A tryptophan just ahead of the CXXC motif was the most distinctive residue of the site examined on the target, a thioredoxin family protein from Gammaproteobacteria. All structures here were modelled, and every effect on binding is a prediction drawn from them, not a measurement.

The target sequence was: MPIIKHLDQQSFTEALFNPEQQGQIAIIYFSASWCQPCKNMQPIFEQLPLYLDSSAINFGIVDIAQSPTLAPMYGIKSVPSIALFNDSRLVAIVAGEVSLQHAITKIRSALPID

The starting binder, a nanobody (VHH) numbered sequentially along its chain, was: QVQLVESGGGVVQPGRSLRLSCAASGFTLDTTYIGWYRQAPGKQRELVASIIVSDDSTNYADSVKGRFTISRDNSKNTMYLQMNSLKPEDTAVYYCAKGDLVGSDAKFYWGQGTQVTVSS

Structure prediction before any mutation:
């Protein structure tokens, strides 16, 4: 089962929202195709589902070249960025190139997951 | 100051061609992501064609493949979009764009747009 989706405007909105559950969690990677730090960070992002073992988490990737309005809509100014959403609200950002452990630690501190 | 100015839009009949130009200032075209986007009334701005300048790779929307060609002339600091076999569905405002990183900040810069209308 693929657990990381490449999102456009419509599927991004769908990733944030579950009409049958409160508190839908989404972890969204904002990237740019010309951005070398983003290429470096993407394999780290792709490992997160192995360590955040929850079928209730939506994981996605947004390419700002394909969807140029999504990042500004949420005040996301930099790439790479991992945006953490709870119940359709942005609650934190893990910005830049970081280690897998740093990303996991930040995510667990910001989201109600164990 | 980064500035992008589109030109070459107009009203043409279906099946005809147009060539759009994007004159750039405040940066050189050889260091960034550059591309053409379009926005039809009531629709979101969509990618038409782009160049990742570092490896000169190009990308095209499926709806324009084989009909449109993106190119650039670094000596004139100008990007082009050759639009052949135009269809009414190509009617839109066309924007040239630059994508860049300023430190860690990802920024998109847009031109003011040029209107292309394809109608009989």

In the starting model this tryptophan, target W34, lay against binder Y33 in CDR1, I52 in CDR2 and F108 in CDR3. Elsewhere in CDR3, L101 touched target C35, while S104 and A106 formed backbone-to-backbone hydrogen bonds with target V79 and K77. From the framework, Y37 hydrogen-bonded to the backbone of target A65, and Q44 and W110 rested on target Q9 and P68. Each variant was made from, and compared with, the best design so far, termed the reference.

The variant Y33V/L101I/A106Q underperformed the starting design in silico by a wide margin. It removed the binder ring lying on target W34 and A65, altered the branching beside target C35, and placed a longer, polar side chain near target K77. No reliable pose was obtained, so the loss could not be traced to any contact.

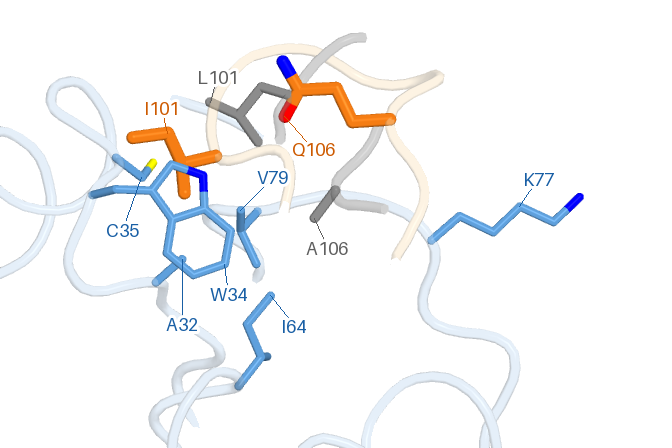
Binder A106Q and L101I, laid onto the earlier pose near target W34, C35, K77 and V79, with old side chains gray, new ones orange and target residues blue. Here and below, any dashes link polar atoms that lie close in one sampled model; only those that persist from model to model count as bonds in the text.

A106F was predicted to bind far better than the starting design and became the reference. Alanine had offered only its backbone hydrogen bond to target K77. Phenylalanine kept that bond and laid its ring against target I64, A71, I76, K77, S78 and V79, while binder L101 gained contact with target W34. The ring probably filled a largely hydrophobic hollow that a methyl group had left vacant.

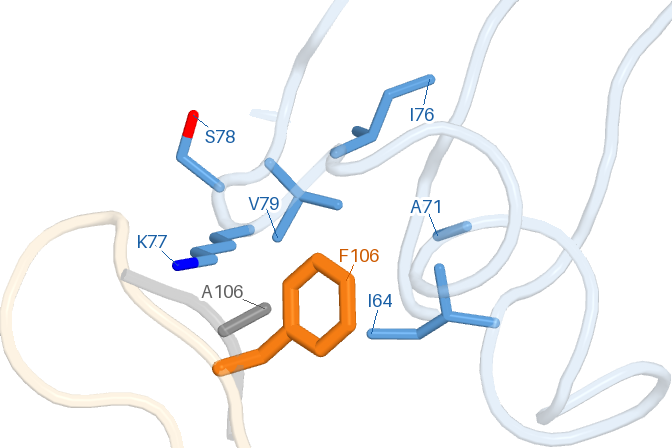
Binder A106F among target I64, A71, I76, K77, S78 and V79.

The predicted effect of G99I, also in CDR3, was positive, and it was carried forward with A106F. Glycine had made no lasting contact, whereas isoleucine reached target W34 and A65. In exchange, binder L101 lost its contact with target W34, and binder F108 its contact with target A65. The added nonpolar burial, and perhaps a stiffer loop, apparently outweighed those losses.

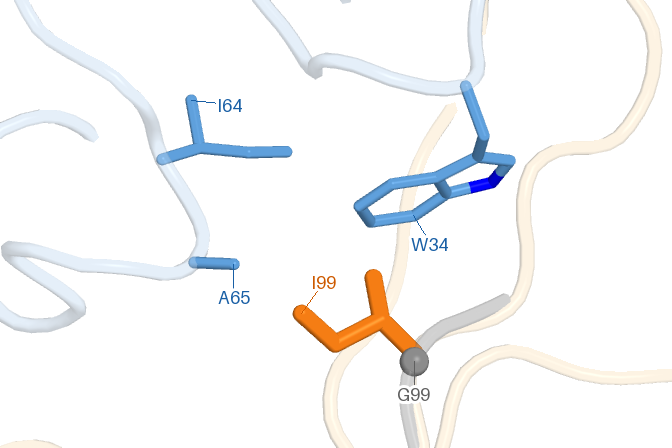
Binder G99I beside target W34, I64 and A65.

F106G was far inferior to this reference by the score. The backbone bond to target K77 survived, but all the packing of the ring disappeared. The disturbance also spread along CDR3: binder L101 left target C35 and met target I64, and binder S104 lost its bond to target V79. This suggested that the phenylalanine helped to seat the neighbouring loop as well as burying surface.

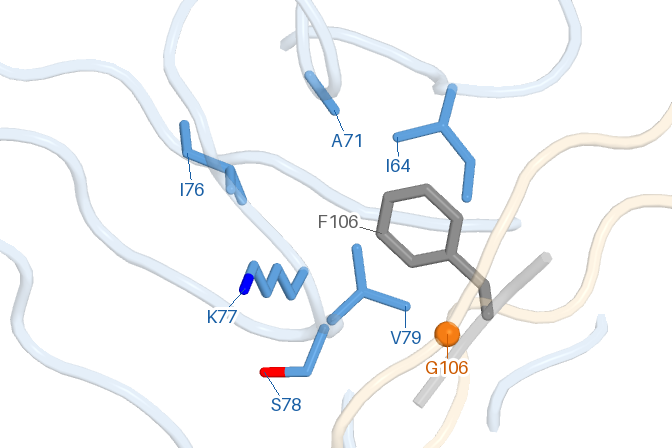
Binder F106G with target I64, A71 and the stretch from I76 to V79.

L101I/S104G/D105G performed about as well as the reference in silico and was not retained. Binder I101 stayed on target V79 and exchanged target C35 for W34. Binder G104 preserved the bond to target V79, which required no side chain, and position 105 still only grazed target K77 and S78.

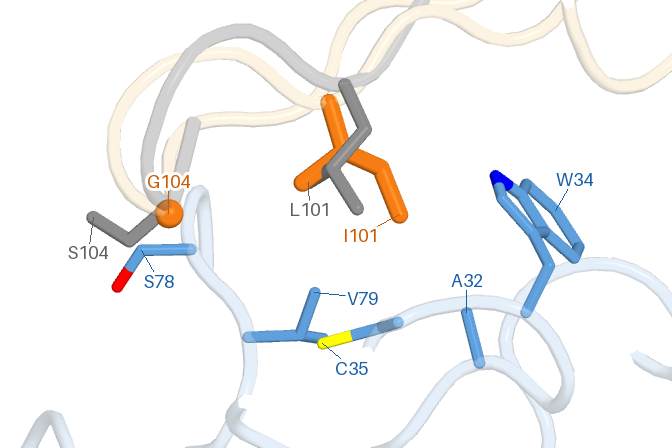
Binder L101I and S104G near target W34, C35, S78 and V79.

With I99Y, the nanobody was predicted to bind far worse. Tyrosine maintained the contacts with target W34 and A65 and added target I64, so the contacts alone did not explain the result. A bulky ring with a polar tip may have fitted poorly in a space that suited isoleucine.

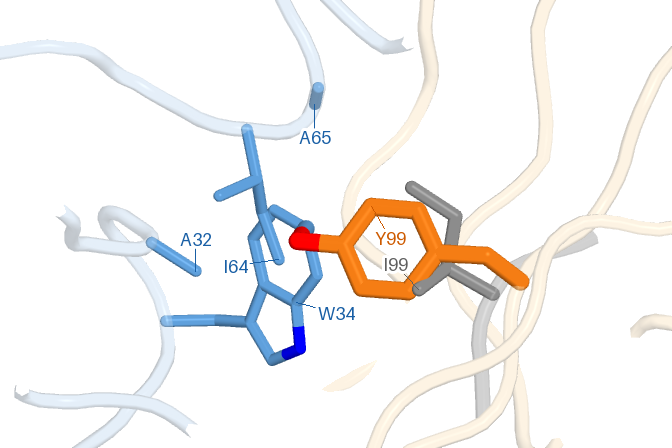
Binder I99Y alongside target A32, W34, I64 and A65.

D105A had an essentially neutral predicted effect, and the reference stood. Aspartate and alanine alike merely brushed target K77 and S78. Although an acidic residue near a lysine might suggest a salt bridge, the binder's carboxylate appeared to contribute little.

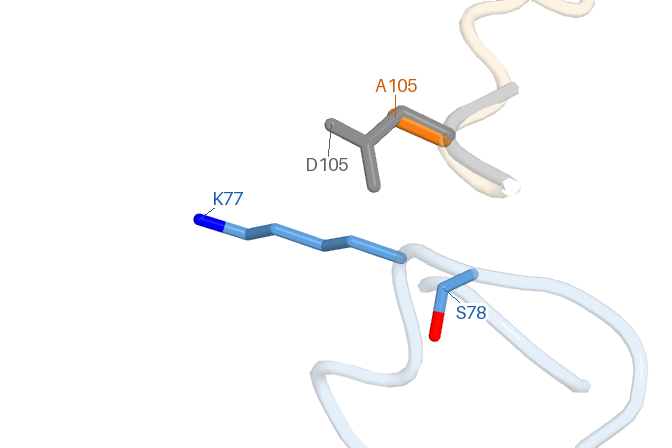
Binder D105A next to target K77 and S78.

In CDR1, Y33D underperformed heavily in silico. Aspartate still touched target W34 but no longer reached target A65, and a renewed contact between binder L101 and target W34 did not compensate. The likely costs were the loss of a broad ring surface and the partial desolvation of a charge beside the indole.

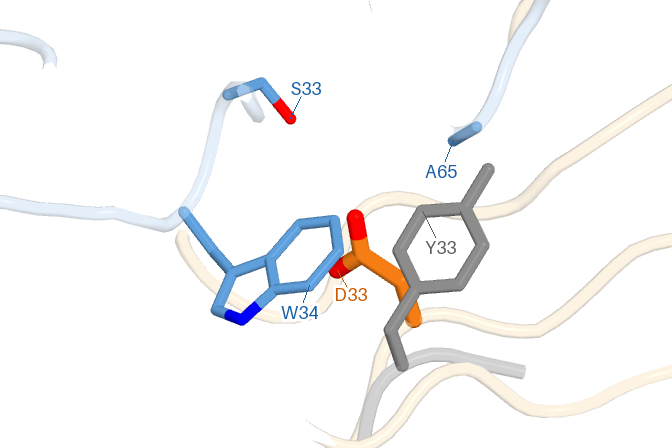
Binder Y33D facing target S33, W34 and A65.

The predicted effect of I52V/I99F/F106T was strongly negative. Binder V52 remained on target W34, and F99, like the earlier tyrosine, added target I64 to its contacts. Binder T106 made an additional hydrogen bond to the backbone of target K77 but ceased to pack against target A71, I76 and K77. Either the larger residue at 99 or the smaller one at 106 could have been costly, and the mutations were not separable.

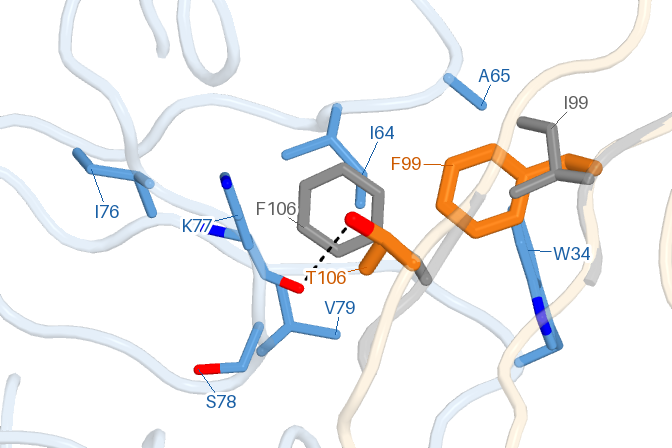
Binder F106T and I99F with target W34, I64, A65 and residues I76 to V79.

F108M was comparable to the reference by the score and was not adopted. In the reference, binder F108 rested on target P68; methionine held that contact and also reached target I64. A flexible nonpolar chain therefore seemed an adequate substitute for this ring.

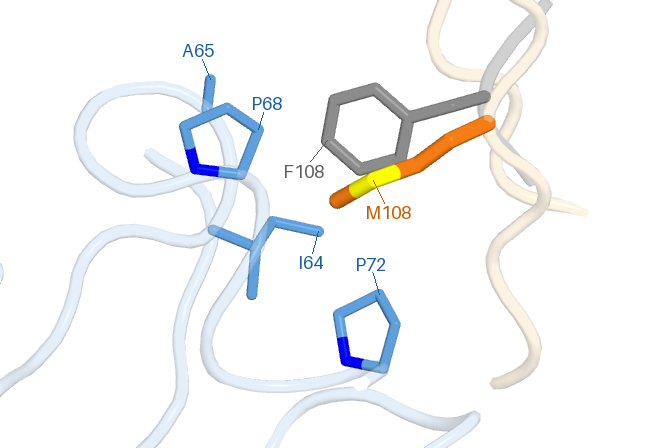
Binder F108M near target I64, A65, P68 and P72.

Y33P/D105P/F106R was predicted to bind far worse. The binder could not be placed with confidence, so its new contacts were unknown. The rings facing target W34 and the hollow around target I76 were both gone, the latter replaced by a charged group, and the prolines may also have distorted their loops.

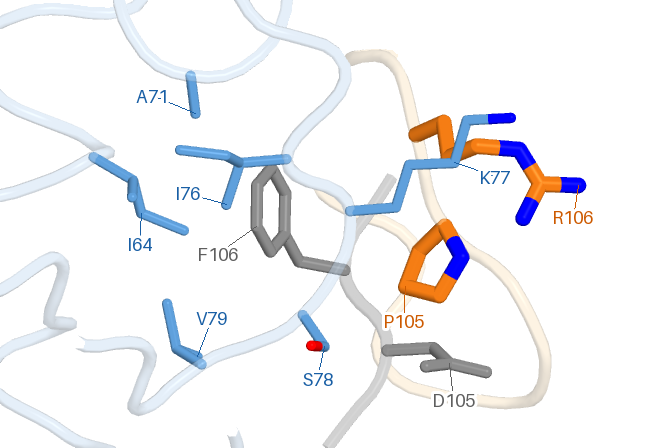
Binder F106R and D105P, laid onto the earlier pose beside target I64, A71 and residues I76 to V79.

Y33F roughly matched the reference in silico, and tyrosine was kept. Phenylalanine covered target W34 and A65 just as tyrosine had, implying that the ring did the useful work and that the hydroxyl was dispensable.

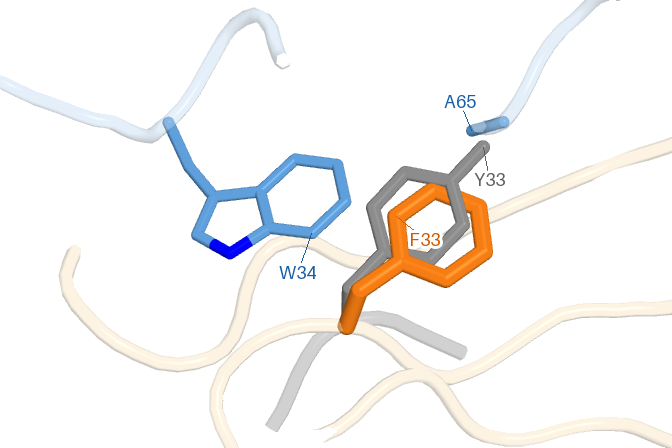
Binder Y33F against target W34 and A65.

By the score, N59Q/I99V/F108Q was greatly inferior. Binder Q59, in CDR2, turned a marginal contact with target Q66 into a hydrogen bond, and binder Q108 bonded to the backbone of target P68 while still resting on it. The shorter V99 kept target W34 but lost A65, and binder L101 regained target W34. The new polar bonds may not have repaid the lost nonpolar surface, although no single mutation could be blamed.

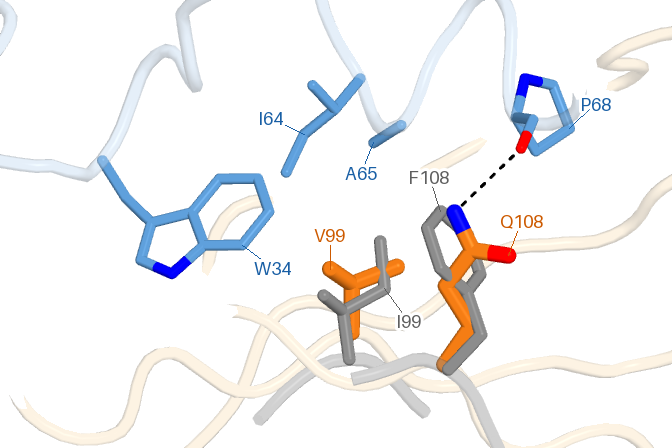
Binder I99V and F108Q with target W34, I64, A65 and P68.

For Y33I, the predicted effect was negative. Isoleucine retained contact with target W34 but fell short of target A65. Hydrophobicity alone thus seemed insufficient at this binder position, where a flat ring could span both target residues.

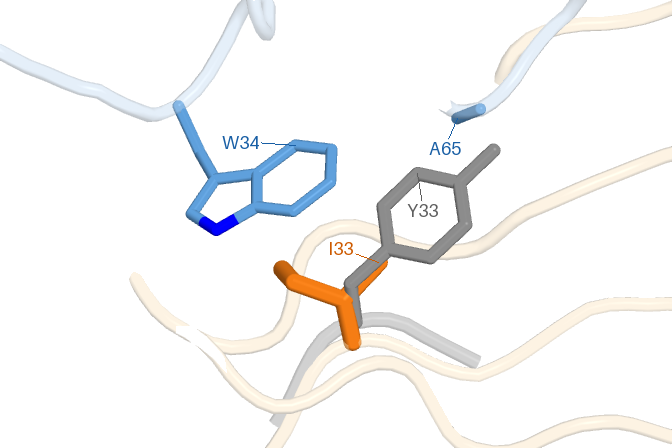
Binder Y33I beside target W34 and A65.

Y33P on its own also underperformed in silico, again keeping target W34 and losing target A65. As with isoleucine, the penalty was smaller than that of aspartate, consistent with one cost for removing the ring and a further cost for introducing charge.

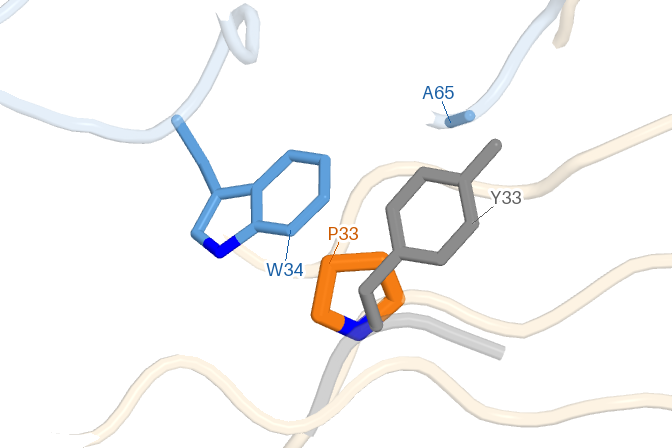
Binder Y33P next to target W34 and A65.

N59T/L101Y/D105M outperformed the reference in silico and replaced it. Binder Y101 kept the leucine's contacts with target C35 and V79, added target W34, and hydrogen-bonded to the backbone of target V79. Binder M105 settled against target K77 and S78, which aspartate had only skimmed, whereas T59 remained at the fringe of target Q66. The contacts pointed to the CDR3 pair as the likelier source of the gain, but no mutation was tested alone, and all three were carried forward.

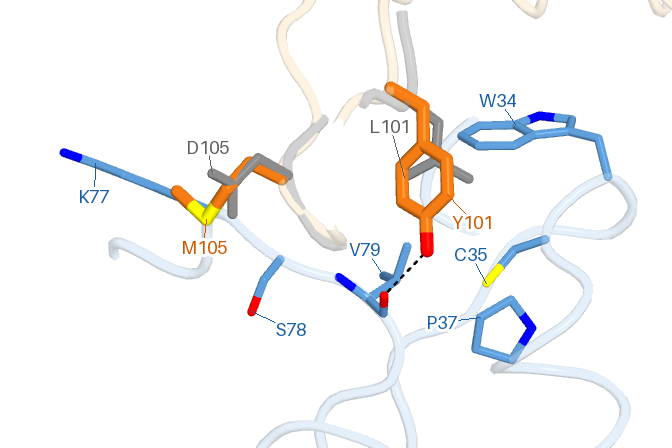
Binder L101Y and D105M with target W34, C35, P37, K77, S78 and V79.

Against this reference, Y33N/Y101F/F106P was predicted to bind far worse, and it yielded no trustworthy model of the complex. Chemically, it removed the rings at binder positions 33 and 106 and the hydroxyl at 101. Proline also lacks an amide hydrogen, which might have compromised the backbone pairing with target K77.

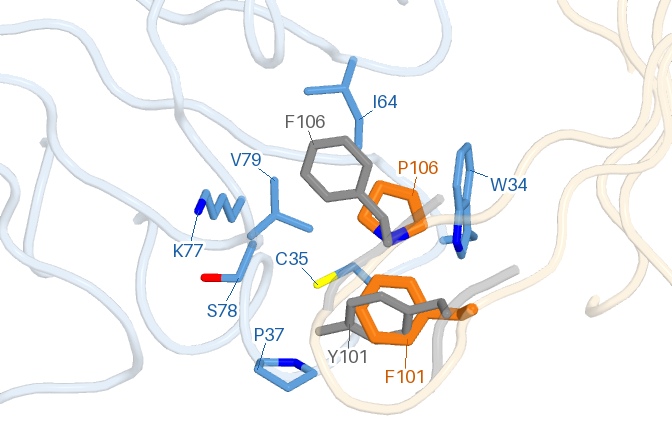
Binder F106P and Y101F near target W34, C35, I64, K77 and V79.

I52F/S104H/F106I had a large negative predicted effect. Binder F52 stayed on target W34, and H104 added target P37 while keeping its backbone bond. Binder I106 remained bonded to target K77 but lost target A71, I76 and S78. In addition, binder T32 and Y101 parted from target W34, and binder M105 from target S78. Incomplete filling of the hollow was a plausible cause, though the larger residues at 52 and 104 may also have displaced their neighbours.

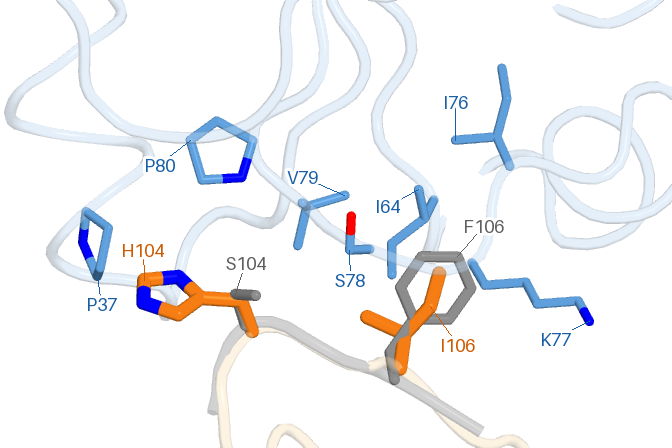
Binder F106I and S104H among target P37, I64 and residues I76 to P80.

Y33V/T59Y/F106W proved far inferior by the score. Its pose was too uncertain for contacts to be assigned. Tryptophan may have been too large for the space that binder F106 occupied, but the variant also lacked the ring at binder position 33, whose removal had been costly by itself, so a size limit was not established.

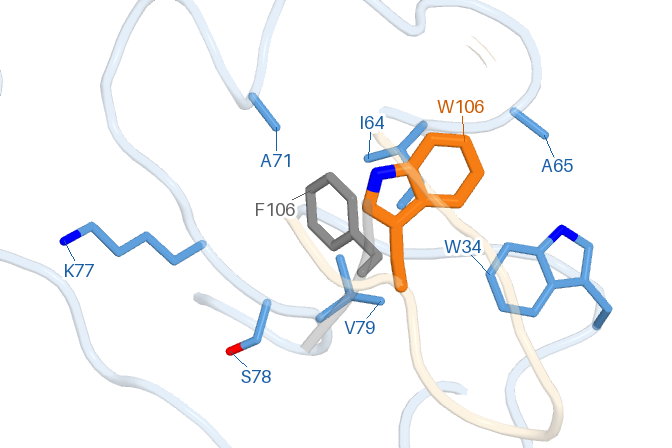
Binder F106W with target W34, I64, A71, K77, S78 and V79.

The best design overall carried N59T/G99I/L101Y/D105M/A106F. It was predicted to bind far better than the starting nanobody, and its interface was modelled with confidence.

Its sequence was: QVQLVESGGGVVQPGRSLRLSCAASGFTLDTTYIGWYRQAPGKQRELVASIIVSDDSTTYADSVKGRFTISRDNSKNTMYLQMNSLKPEDTAVYYCAKIDYVGSMFKFYWGQGTQVTVSS

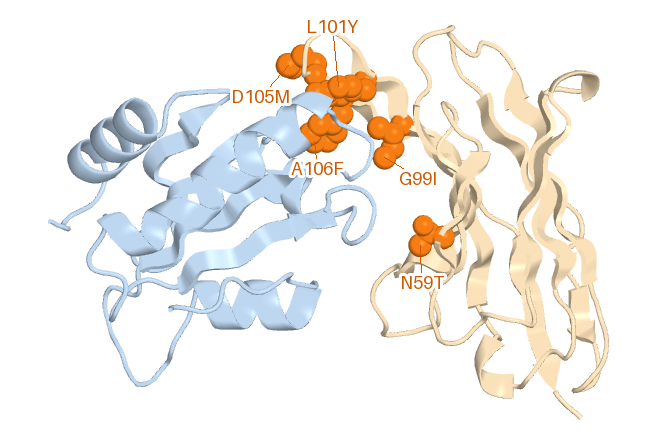
The whole final complex, with the target pale blue, the binder pale orange and the side chains that differ from the start as orange spheres.

Taken together, the predictions favored a binder that covered two neighbouring, largely nonpolar patches. The hollow formed by target I64, A71 and I76 to V79 was best served by phenylalanine at binder position 106, supported by backbone hydrogen bonds from 104 and 106 to target V79 and K77. The surface of target W34 and A65 favored tyrosine or phenylalanine at binder position 33 and isoleucine at 99. Tyrosine at 101, linking target W34, C35 and V79, was favored in combination with methionine at 105 and threonine at 59. Binder 105 also tolerated small residues and 108 accepted methionine, while framework Y37, Q44 and W110 contacted the target but were never varied.

The predictions argued against removing the ring at binder position 106, placing a non-aromatic and especially an acidic residue at 33, or enlarging 99 to tyrosine. Nor did they reward variants that gained hydrogen bonds while giving up nonpolar packing. Against this target, they favored hydrophobic side chains of fitting size and shape, held on a CDR3 backbone paired with the target's loop.